# Substitutions in a minibinder against a DUF2384 domain-containing protein

The target was a DUF2384 domain-containing protein from the Telluria group.

Target sequence: MEPIRESNKRLLAEFAVKERKRIVELAASGQLVELVRMAEQLGVTPQAVLDAEATCRIFSLEGINGKLYPAFYASTRLNRVLLEAVSSRLDRLPGASKWQFFTTPRLSLGGKTPIEALEAGENDLVVAAAAAFMEG

Starting binder sequence: MSEREELAELVIDYIADNYPAPITEEKVEELRKILYEALGSLEKFLRTFYSILRKLKLVAPYERPILEHIEKVFEEE

Predicted structure:
């Protein structure tokens, strides 16, 4: 079965490259930001961001030069308390999985991403989507 | 081997590559059974995948591309 395992090894390596490129692109567009920038955008100290991460109110992704944080936590179009509550419900998942939840269109949300649904005020639907995502 | 069965094997290799110790043949067969039982629907397969990651407390590097691939395989079949 070496041919299948070697093929899978190559495909997984391609996935890793693709994800790193996507992270770089998200950082370049300002959708993911470094710790100091996240703190500036939230109007808090860098330590407060680290504390929020430690309590699962926000999350980070691993970038090329360290942790990156979703800029949507500083969005003026979102209720931050609710966003942090939804984030806390995902507390056992890796940051990449949480990013996937928030940014993937979902049929239960009428084709909106959870971020878009939160912006539209569909708070109960997003909470239900988070609960369904976790029940697996 | 069907495309969905090949996907299950890919997911097993993904887990094995990110496991903190050499994965045993017994664990591999356990994962295969669980994933093959979930091949009937995208929703069940994804729930099974995340359940495995949570139970193993794995860091999930490059998870988004593998999730996109999972969705594509189920969409095409």
């Amino acid at each position: 079965m070496e041919p299948i395992r070697e093929s899978n090894k190559r495909l997984l390596a391609e996935f890793a490259v693709k994800e790193r490129k996507r992270i770089v692109e998200l950082a370049a567009s300002g959708q993911l930001v470094e710790l100091v920038r996240m703190a500036e955008q939230l109007g808090v100290t860098p330590q407060a961001v680290l504390d929020a991460e430690a309590t699962c109110r926000i999350f980070s992704l691993e970038g090329i030069n360290g942790k990156l944080y979703p800029a949507f936590y500083a969005s003026t179009r979102l209720n931050r308390v609710l966003l942090e509550a939804v984030s806390s419900r995902l507390d056992r998942l890796p940051g990449a999985s949480k990013w996937q939840f928030f940014t993937t269109p979902r049929l239960s949300l009428g084709g909106k991403t959870p971020i878009e649904a939160l912006e539209a005020g569909e708070n109960d639907l997003v909470v239900a989507a988070a609960a369904a995502f976790m029940e697996g | 081997m069907s495309e969905r069965e090949e996907l299950a094997e890919l997911v097993i290799d993904y887990i094995a590559d990110n496991y903190p110790a050499p994965i045993t043949e017994e664990k591999v067969e356990e994962l295969r059974k669980i994933l093959y039982e979930a091949l009937g629907s995208l929703e069940k397969f994804l729930r099974t995948f995340y359940s495995i990651l949570r139970k193993l407390k794995l860091v999930a590097p490059y998870e988004r591309p593998i999730l996109e691939h999972i969705e594509k395989v189920f969409e095409e079949e």

All structures and binding outcomes here were predicted computationally, and none was measured experimentally.

## A60→V and P65→V

This variant was predicted to bind about as tightly as the starting sequence, which remained the parent. Loop residue A60 had rested against target P94, whereas valine only grazed target S97. In helix 4, V65 kept proline's contacts with target F15, K18 and E19, suggesting that another compact nonpolar side chain could fill that spot.

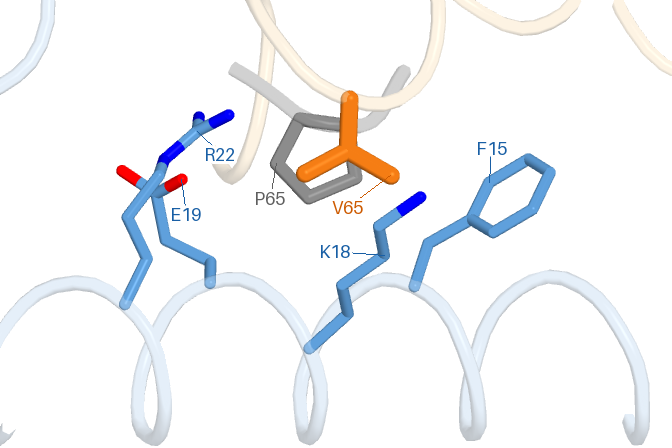
P65→V beside target F15, K18, E19 and R22, with the old side chain gray, the new one orange and target residues blue. Only one of the repeated predictions is pictured each time, with dashes for its possible hydrogen bonds; a bond that most other predictions lack is treated as absent in the text.

## D17→E, I34→A, R64→S and H69→E

Predicted binding was much weaker, and the binder could not be placed reliably. In the parent sequence, D17 in helix 1 had formed a salt bridge with target R5. In helix 4, R64 had hydrogen-bonded to target Q100 and T103, and H69 had lain against target F15, an unpromising neighbor for glutamate. I34 in helix 2 had no steady target contact.

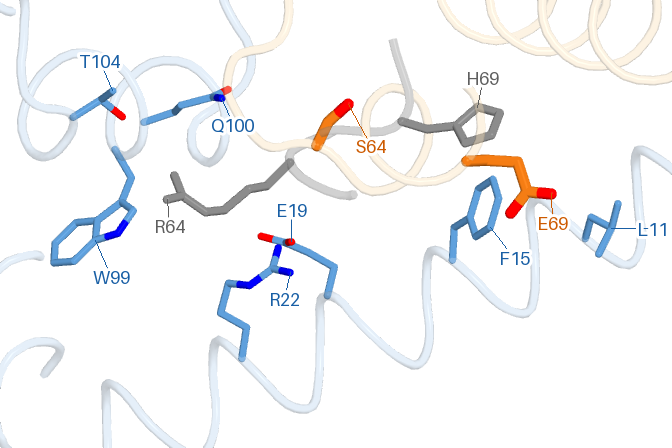
R64→S and H69→E near target L11, F15, R22 and Q100.

## Y19→H, L53→I, P61→R and H69→Y

This variant was a far better predicted binder and became the parent sequence. Y69 kept histidine's contact with target F15 and also reached target L11, while I53 in helix 3 newly met target P94. Both plausibly added nonpolar packing, although neither was tested alone. In the loops, R61 brushed target E19 and position 19 still made no steady contact. Binder R64 lost its hydrogen bonds to the target, so these appeared dispensable.

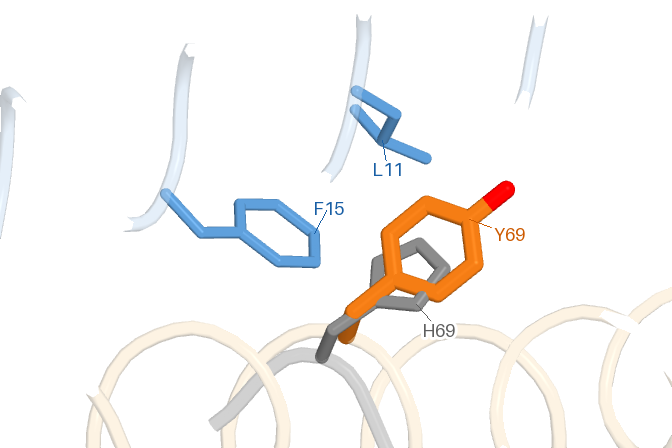
H69→Y beside target L11 and F15.

## E6→I, R47→Q, E63→H and L67→R

Together these substitutions were predicted to impair binding severely. In helix 4, H63 hydrogen-bonded to the backbone of target A96 and S97 but lacked glutamate's bond to the S97 side chain, and R67 only skimmed target Q100, where leucine had packed. I6 in helix 1 and Q47 in helix 3 still touched target I4 and G136, respectively. Binder D13 lost target N8 and binder I53 lost target P94, so the damage may have been distributed.

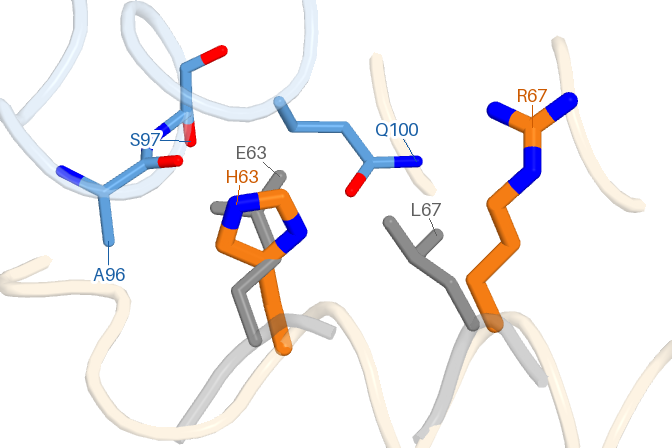
E63→H and L67→R near target A96, S97 and Q100.

## R54→A and I66→L

The pair was predicted to improve binding and was carried into the parent sequence. R54 in helix 3 had touched target R92, L93 and M134 and hydrogen-bonded to the backbone of target G136. Alanine touched only R92, but removing a positive charge beside that arginine may have outweighed the lost contacts. L66 in helix 4 met target F15 as isoleucine had, and its contribution could not be separated. Binder E9 gained contact with target I4 and R5, and binder S51 with target G136.

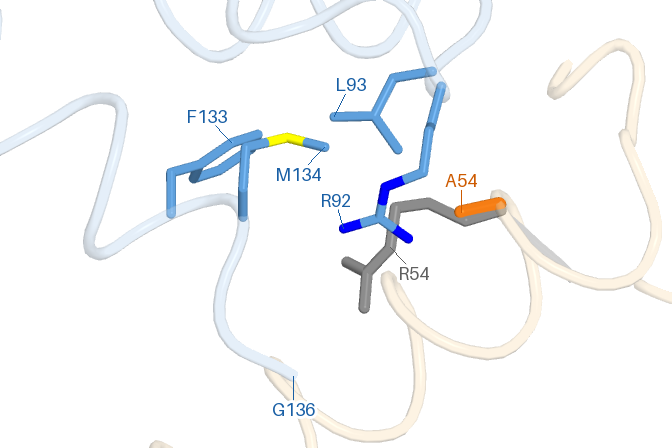
R54→A near target R92, L93, M134 and G136.

## P20→D and L58→P

This variant was predicted to bind far more weakly. Both positions lay in loops: 20 made no steady target contact, and 58 grazed target P94 before and after. Moving proline's backbone constraint from one loop to another may have altered the binder's shape, since E9 in helix 1 lost its salt bridge to target R5.

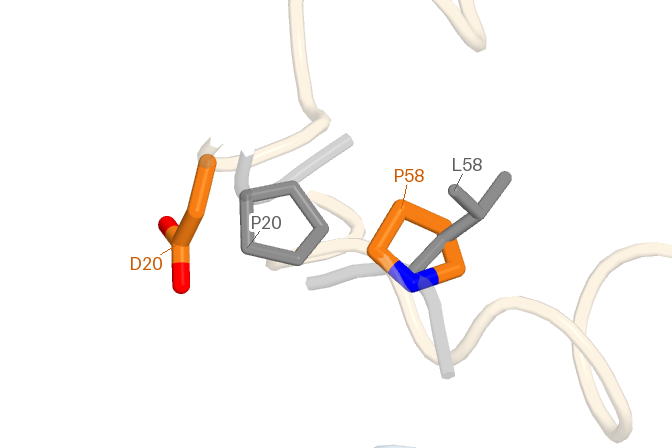
L58→P and P20→D, with no target residue close enough to be drawn.

## D13→N, A54→S, L66→H and E68→P

Predicted binding fell sharply, leaving no dependable model of the complex. D13 in helix 1 had hydrogen-bonded to target N8 and formed a salt bridge with target R5, which neutral asparagine could not reproduce. Proline removed the charge that paired E68 with target K18 and may have distorted helix 4. Polar side chains also replaced A54 beside target R92 and L66 beside target F15.

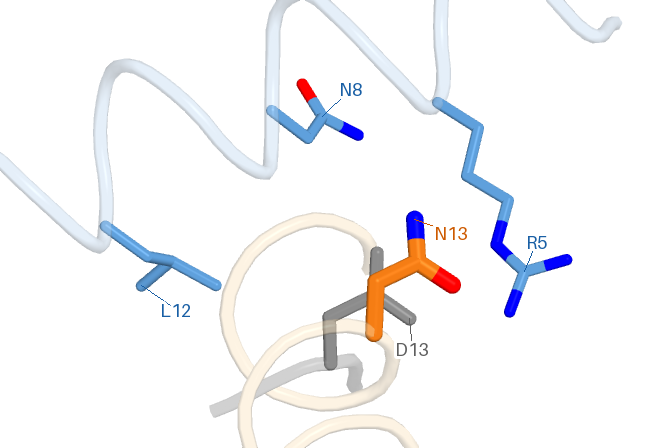
D13→N near target R5, N8 and L12.

## N18→Q and V59→A

Predicted binding was essentially unchanged, and the parent sequence was kept. Position 18 in helix 1 had no steady target contact with either amide. Loop position 59 lightly touched target P94 and A96 as valine or alanine, suggesting that valine's extra bulk contributed little.

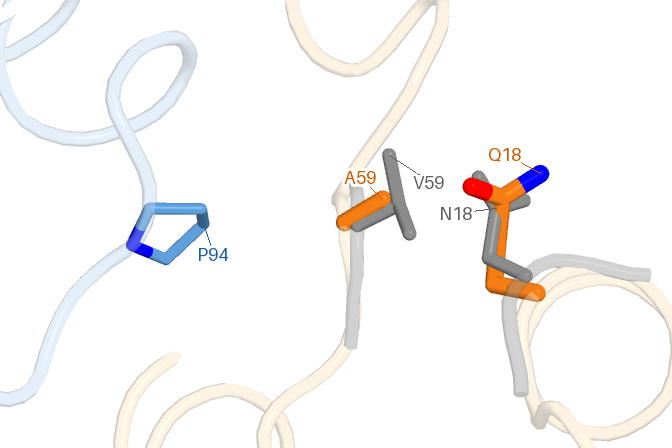
V59→A and N18→Q, with target P94 drawn.

## Y14→F, A54→I, R64→I and E68→K

The result was a much poorer predicted binder. Reversing the charge at 68 removed the salt bridge to target K18, a plausible cost, and binder E9 lost its salt bridge to target R5. F14 in helix 1 still met target L12, I54 reached target L93 as well as R92, and I64 exchanged target R22 for A96 while keeping Q100. The added nonpolar contacts did not appear to compensate.

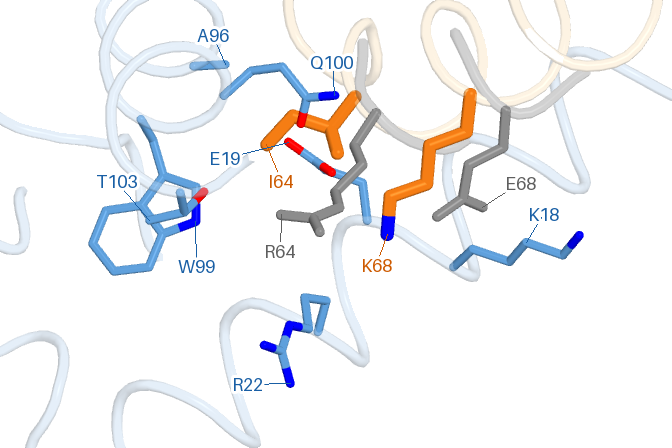
R64→I and E68→K near target K18, R22, A96 and Q100.

## R47→K, L58→M, E63→R and E68→A

This combination was predicted to bind much more weakly and had no well-defined position on the target. It removed two helix 4 glutamates: E63, which had hydrogen-bonded to target S97, and E68, the partner of target K18. Their loss seemed a likelier cause than the conservative substitutions at R47, beside target G136, and L58, near target P94.

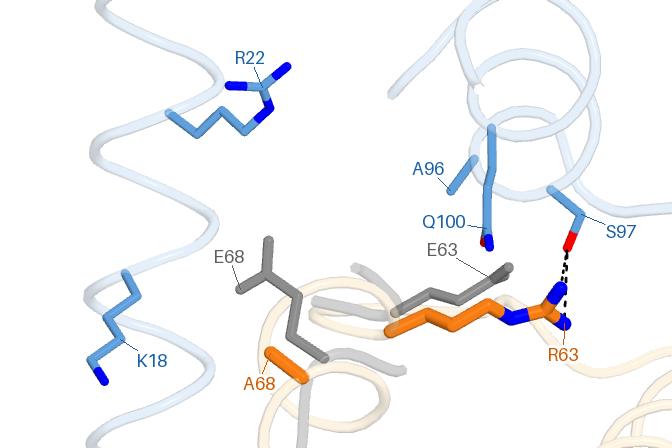
E63→R and E68→A near target K18, A96 and S97.

## Y50→I, V59→W, L66→I and E68→Y

These substitutions greatly weakened predicted binding, and the binder's placement became uncertain. Y50 in helix 3 had lain against target S97 and F133, a span that isoleucine might not cover. Tryptophan added considerable bulk near target P94 and A96, and tyrosine could not form a salt bridge with target K18. I66 restored the starting residue beside target F15.

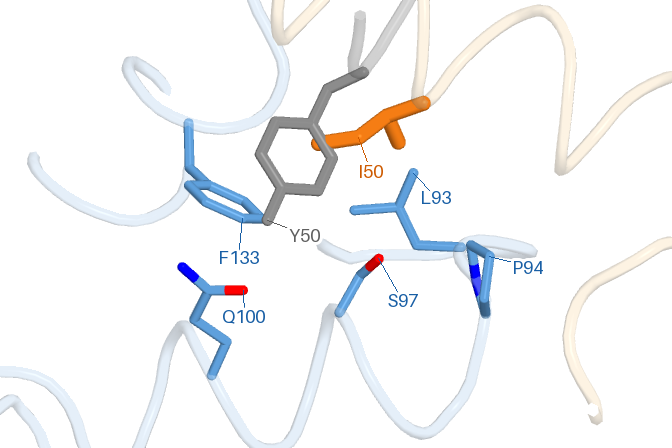
Y50→I near target L93, P94, S97 and F133.

## A21→E and F49→Y

This variant was a far poorer predicted binder. Neither loop position 21 nor helix 3 position 49 made steady target contact before or after. Binder E9, D13 and S51 lost packing against target I4, R5 and G136, respectively, but the contacts did not explain so large an effect.

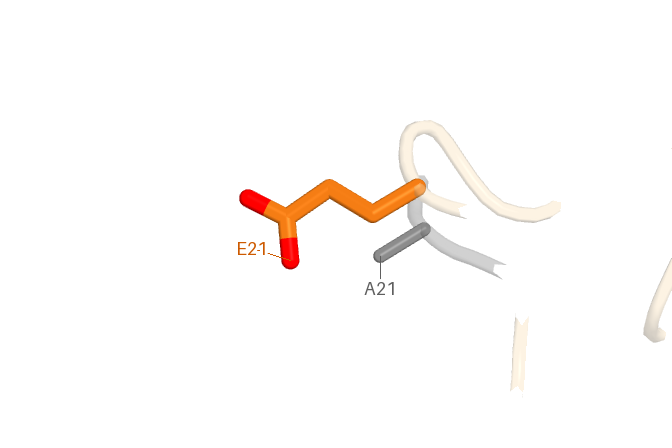
A21→E, with no target residue near enough to be shown.

## D17→E and K57→R

Predicted binding was weaker than for the parent sequence. Neither original residue had steady target contacts in that parent, and the replacements made only glancing ones: E17 with target L12, and loop residue R57 with target D91 and R92. Binder E9 lost its salt bridge to target R5, which may have mattered more.

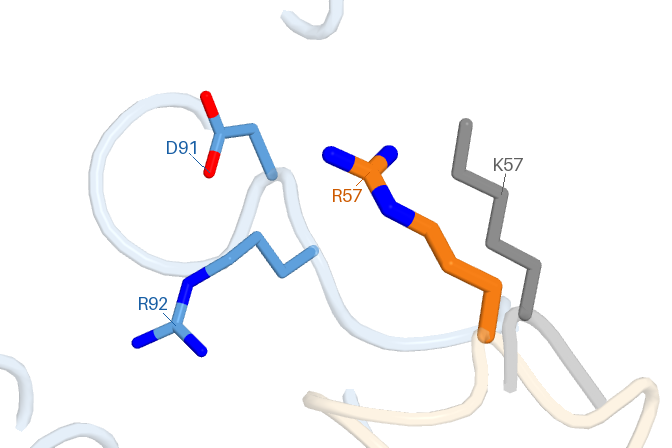
K57→R near target D91 and R92.

## D13→K and Y62→N

The pair was predicted to impair binding greatly, and no reliable complex emerged. Lysine put a positive charge where aspartate had paired with target R5. Loop residue Y62 had covered target L12, F15, A16 and E19, a largely nonpolar surface poorly suited to small, polar asparagine. Either substitution could have been responsible.

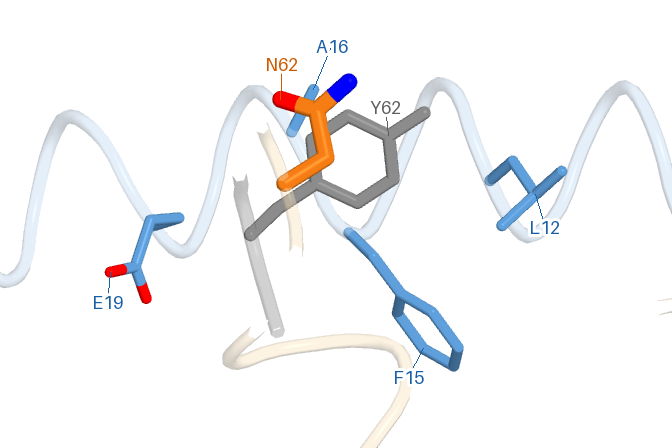
Y62→N near target L12, F15, A16 and E19.

## E6→K and L58→H

This variant was predicted to bind much more weakly. K6 still touched target I4, and H58 grazed target P94 as leucine had. However, binder E9 lost its salt bridge to target R5, and binder D13 no longer packed against that arginine. A more positive helix 1 may have suited R5 less well, or histidine may have unsettled the loop.

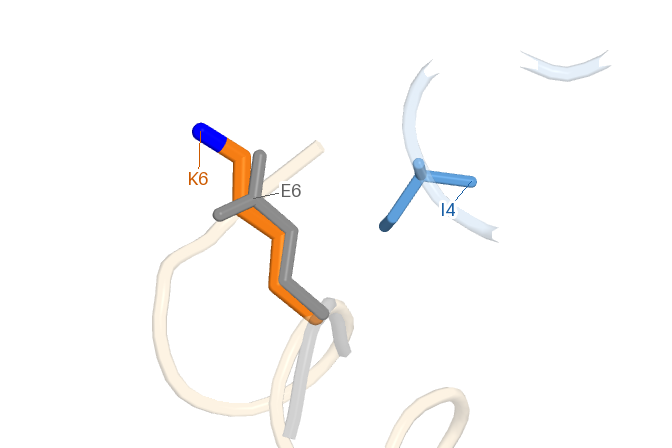
E6→K beside target I4.

## P65→F and Y69→F

Predicted binding was far weaker, with no settled placement of the binder. Position 65 had accommodated proline and valine against target F15, K18 and E19, so phenylalanine may have been too large. F69 lacked only the hydroxyl of the tyrosine that had met target L11 and F15, but its effect was not isolated.

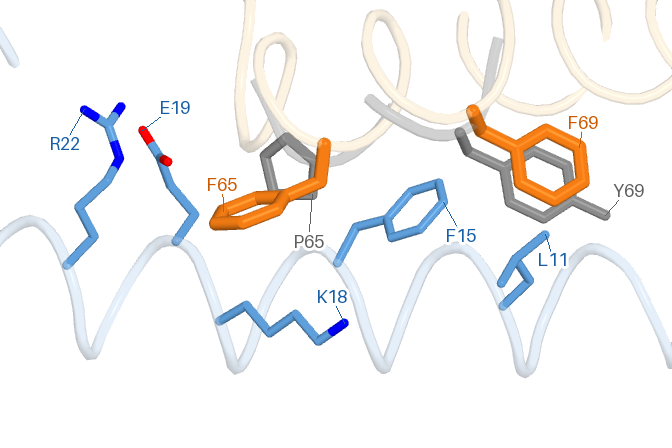
P65→F and Y69→F near target L11, F15, K18 and E19.

## Y62→R and L67→R

This variant was a much poorer predicted binder and could not be positioned with confidence. Arginines replaced both the ring covering target L12, F15 and A16 and the leucine against target Q100. Burying charges at these packing sites was probably costly.

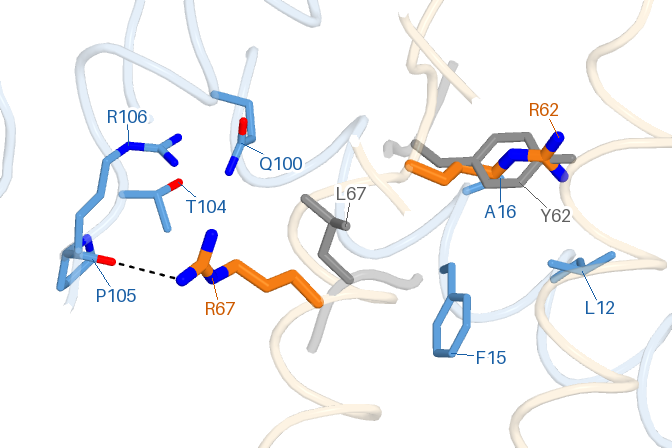
Y62→R and L67→R near target L12, F15, A16 and Q100.

## The resulting design

The best design carried Y19→H, L53→I, R54→A, P61→R, I66→L and H69→Y. It was predicted to bind far more tightly than the starting sequence, with a confidently modelled interface.

Final binder sequence: MSEREELAELVIDYIADNHPAPITEEKVEELRKILYEALGSLEKFLRTFYSIIAKLKLVARYERPLLEYIEKVFEEE

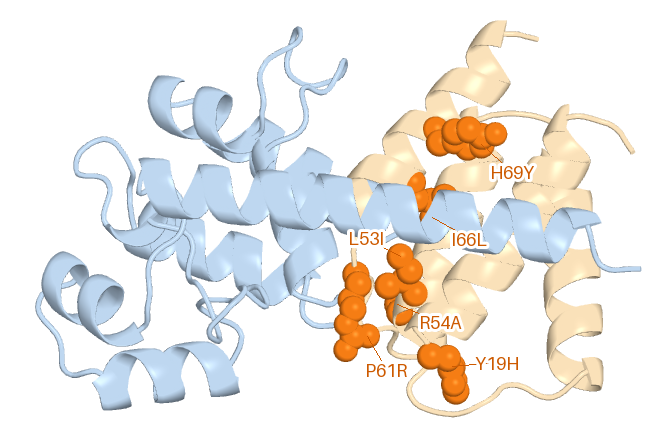
The final complex, with the target pale blue, the binder pale orange and side chains that differ from the start as orange spheres.

## What the predictions favored

The predictions favored nonpolar coverage of target L11, L12 and F15, supplied by binder L10, Y14, Y62, L66 and Y69, with a compact residue at 65. Around this patch they favored acidic side chains: binder E9 and D13 for target R5, E68 for target K18, and E63 as a hydrogen-bond partner for target S97. Binder Y50 against target F133, I53 against target P94, L67 against target Q100 and a small, uncharged residue at 54 beside target R92 completed the main contacts.

The patterns to avoid were removing those acidic groups, placing polar or charged residues at 62, 66 or 67, and adding bulk at 65. Some substitutions away from the interface also accompanied large predicted losses. Because every variant combined substitutions, each single-position preference remained an inference.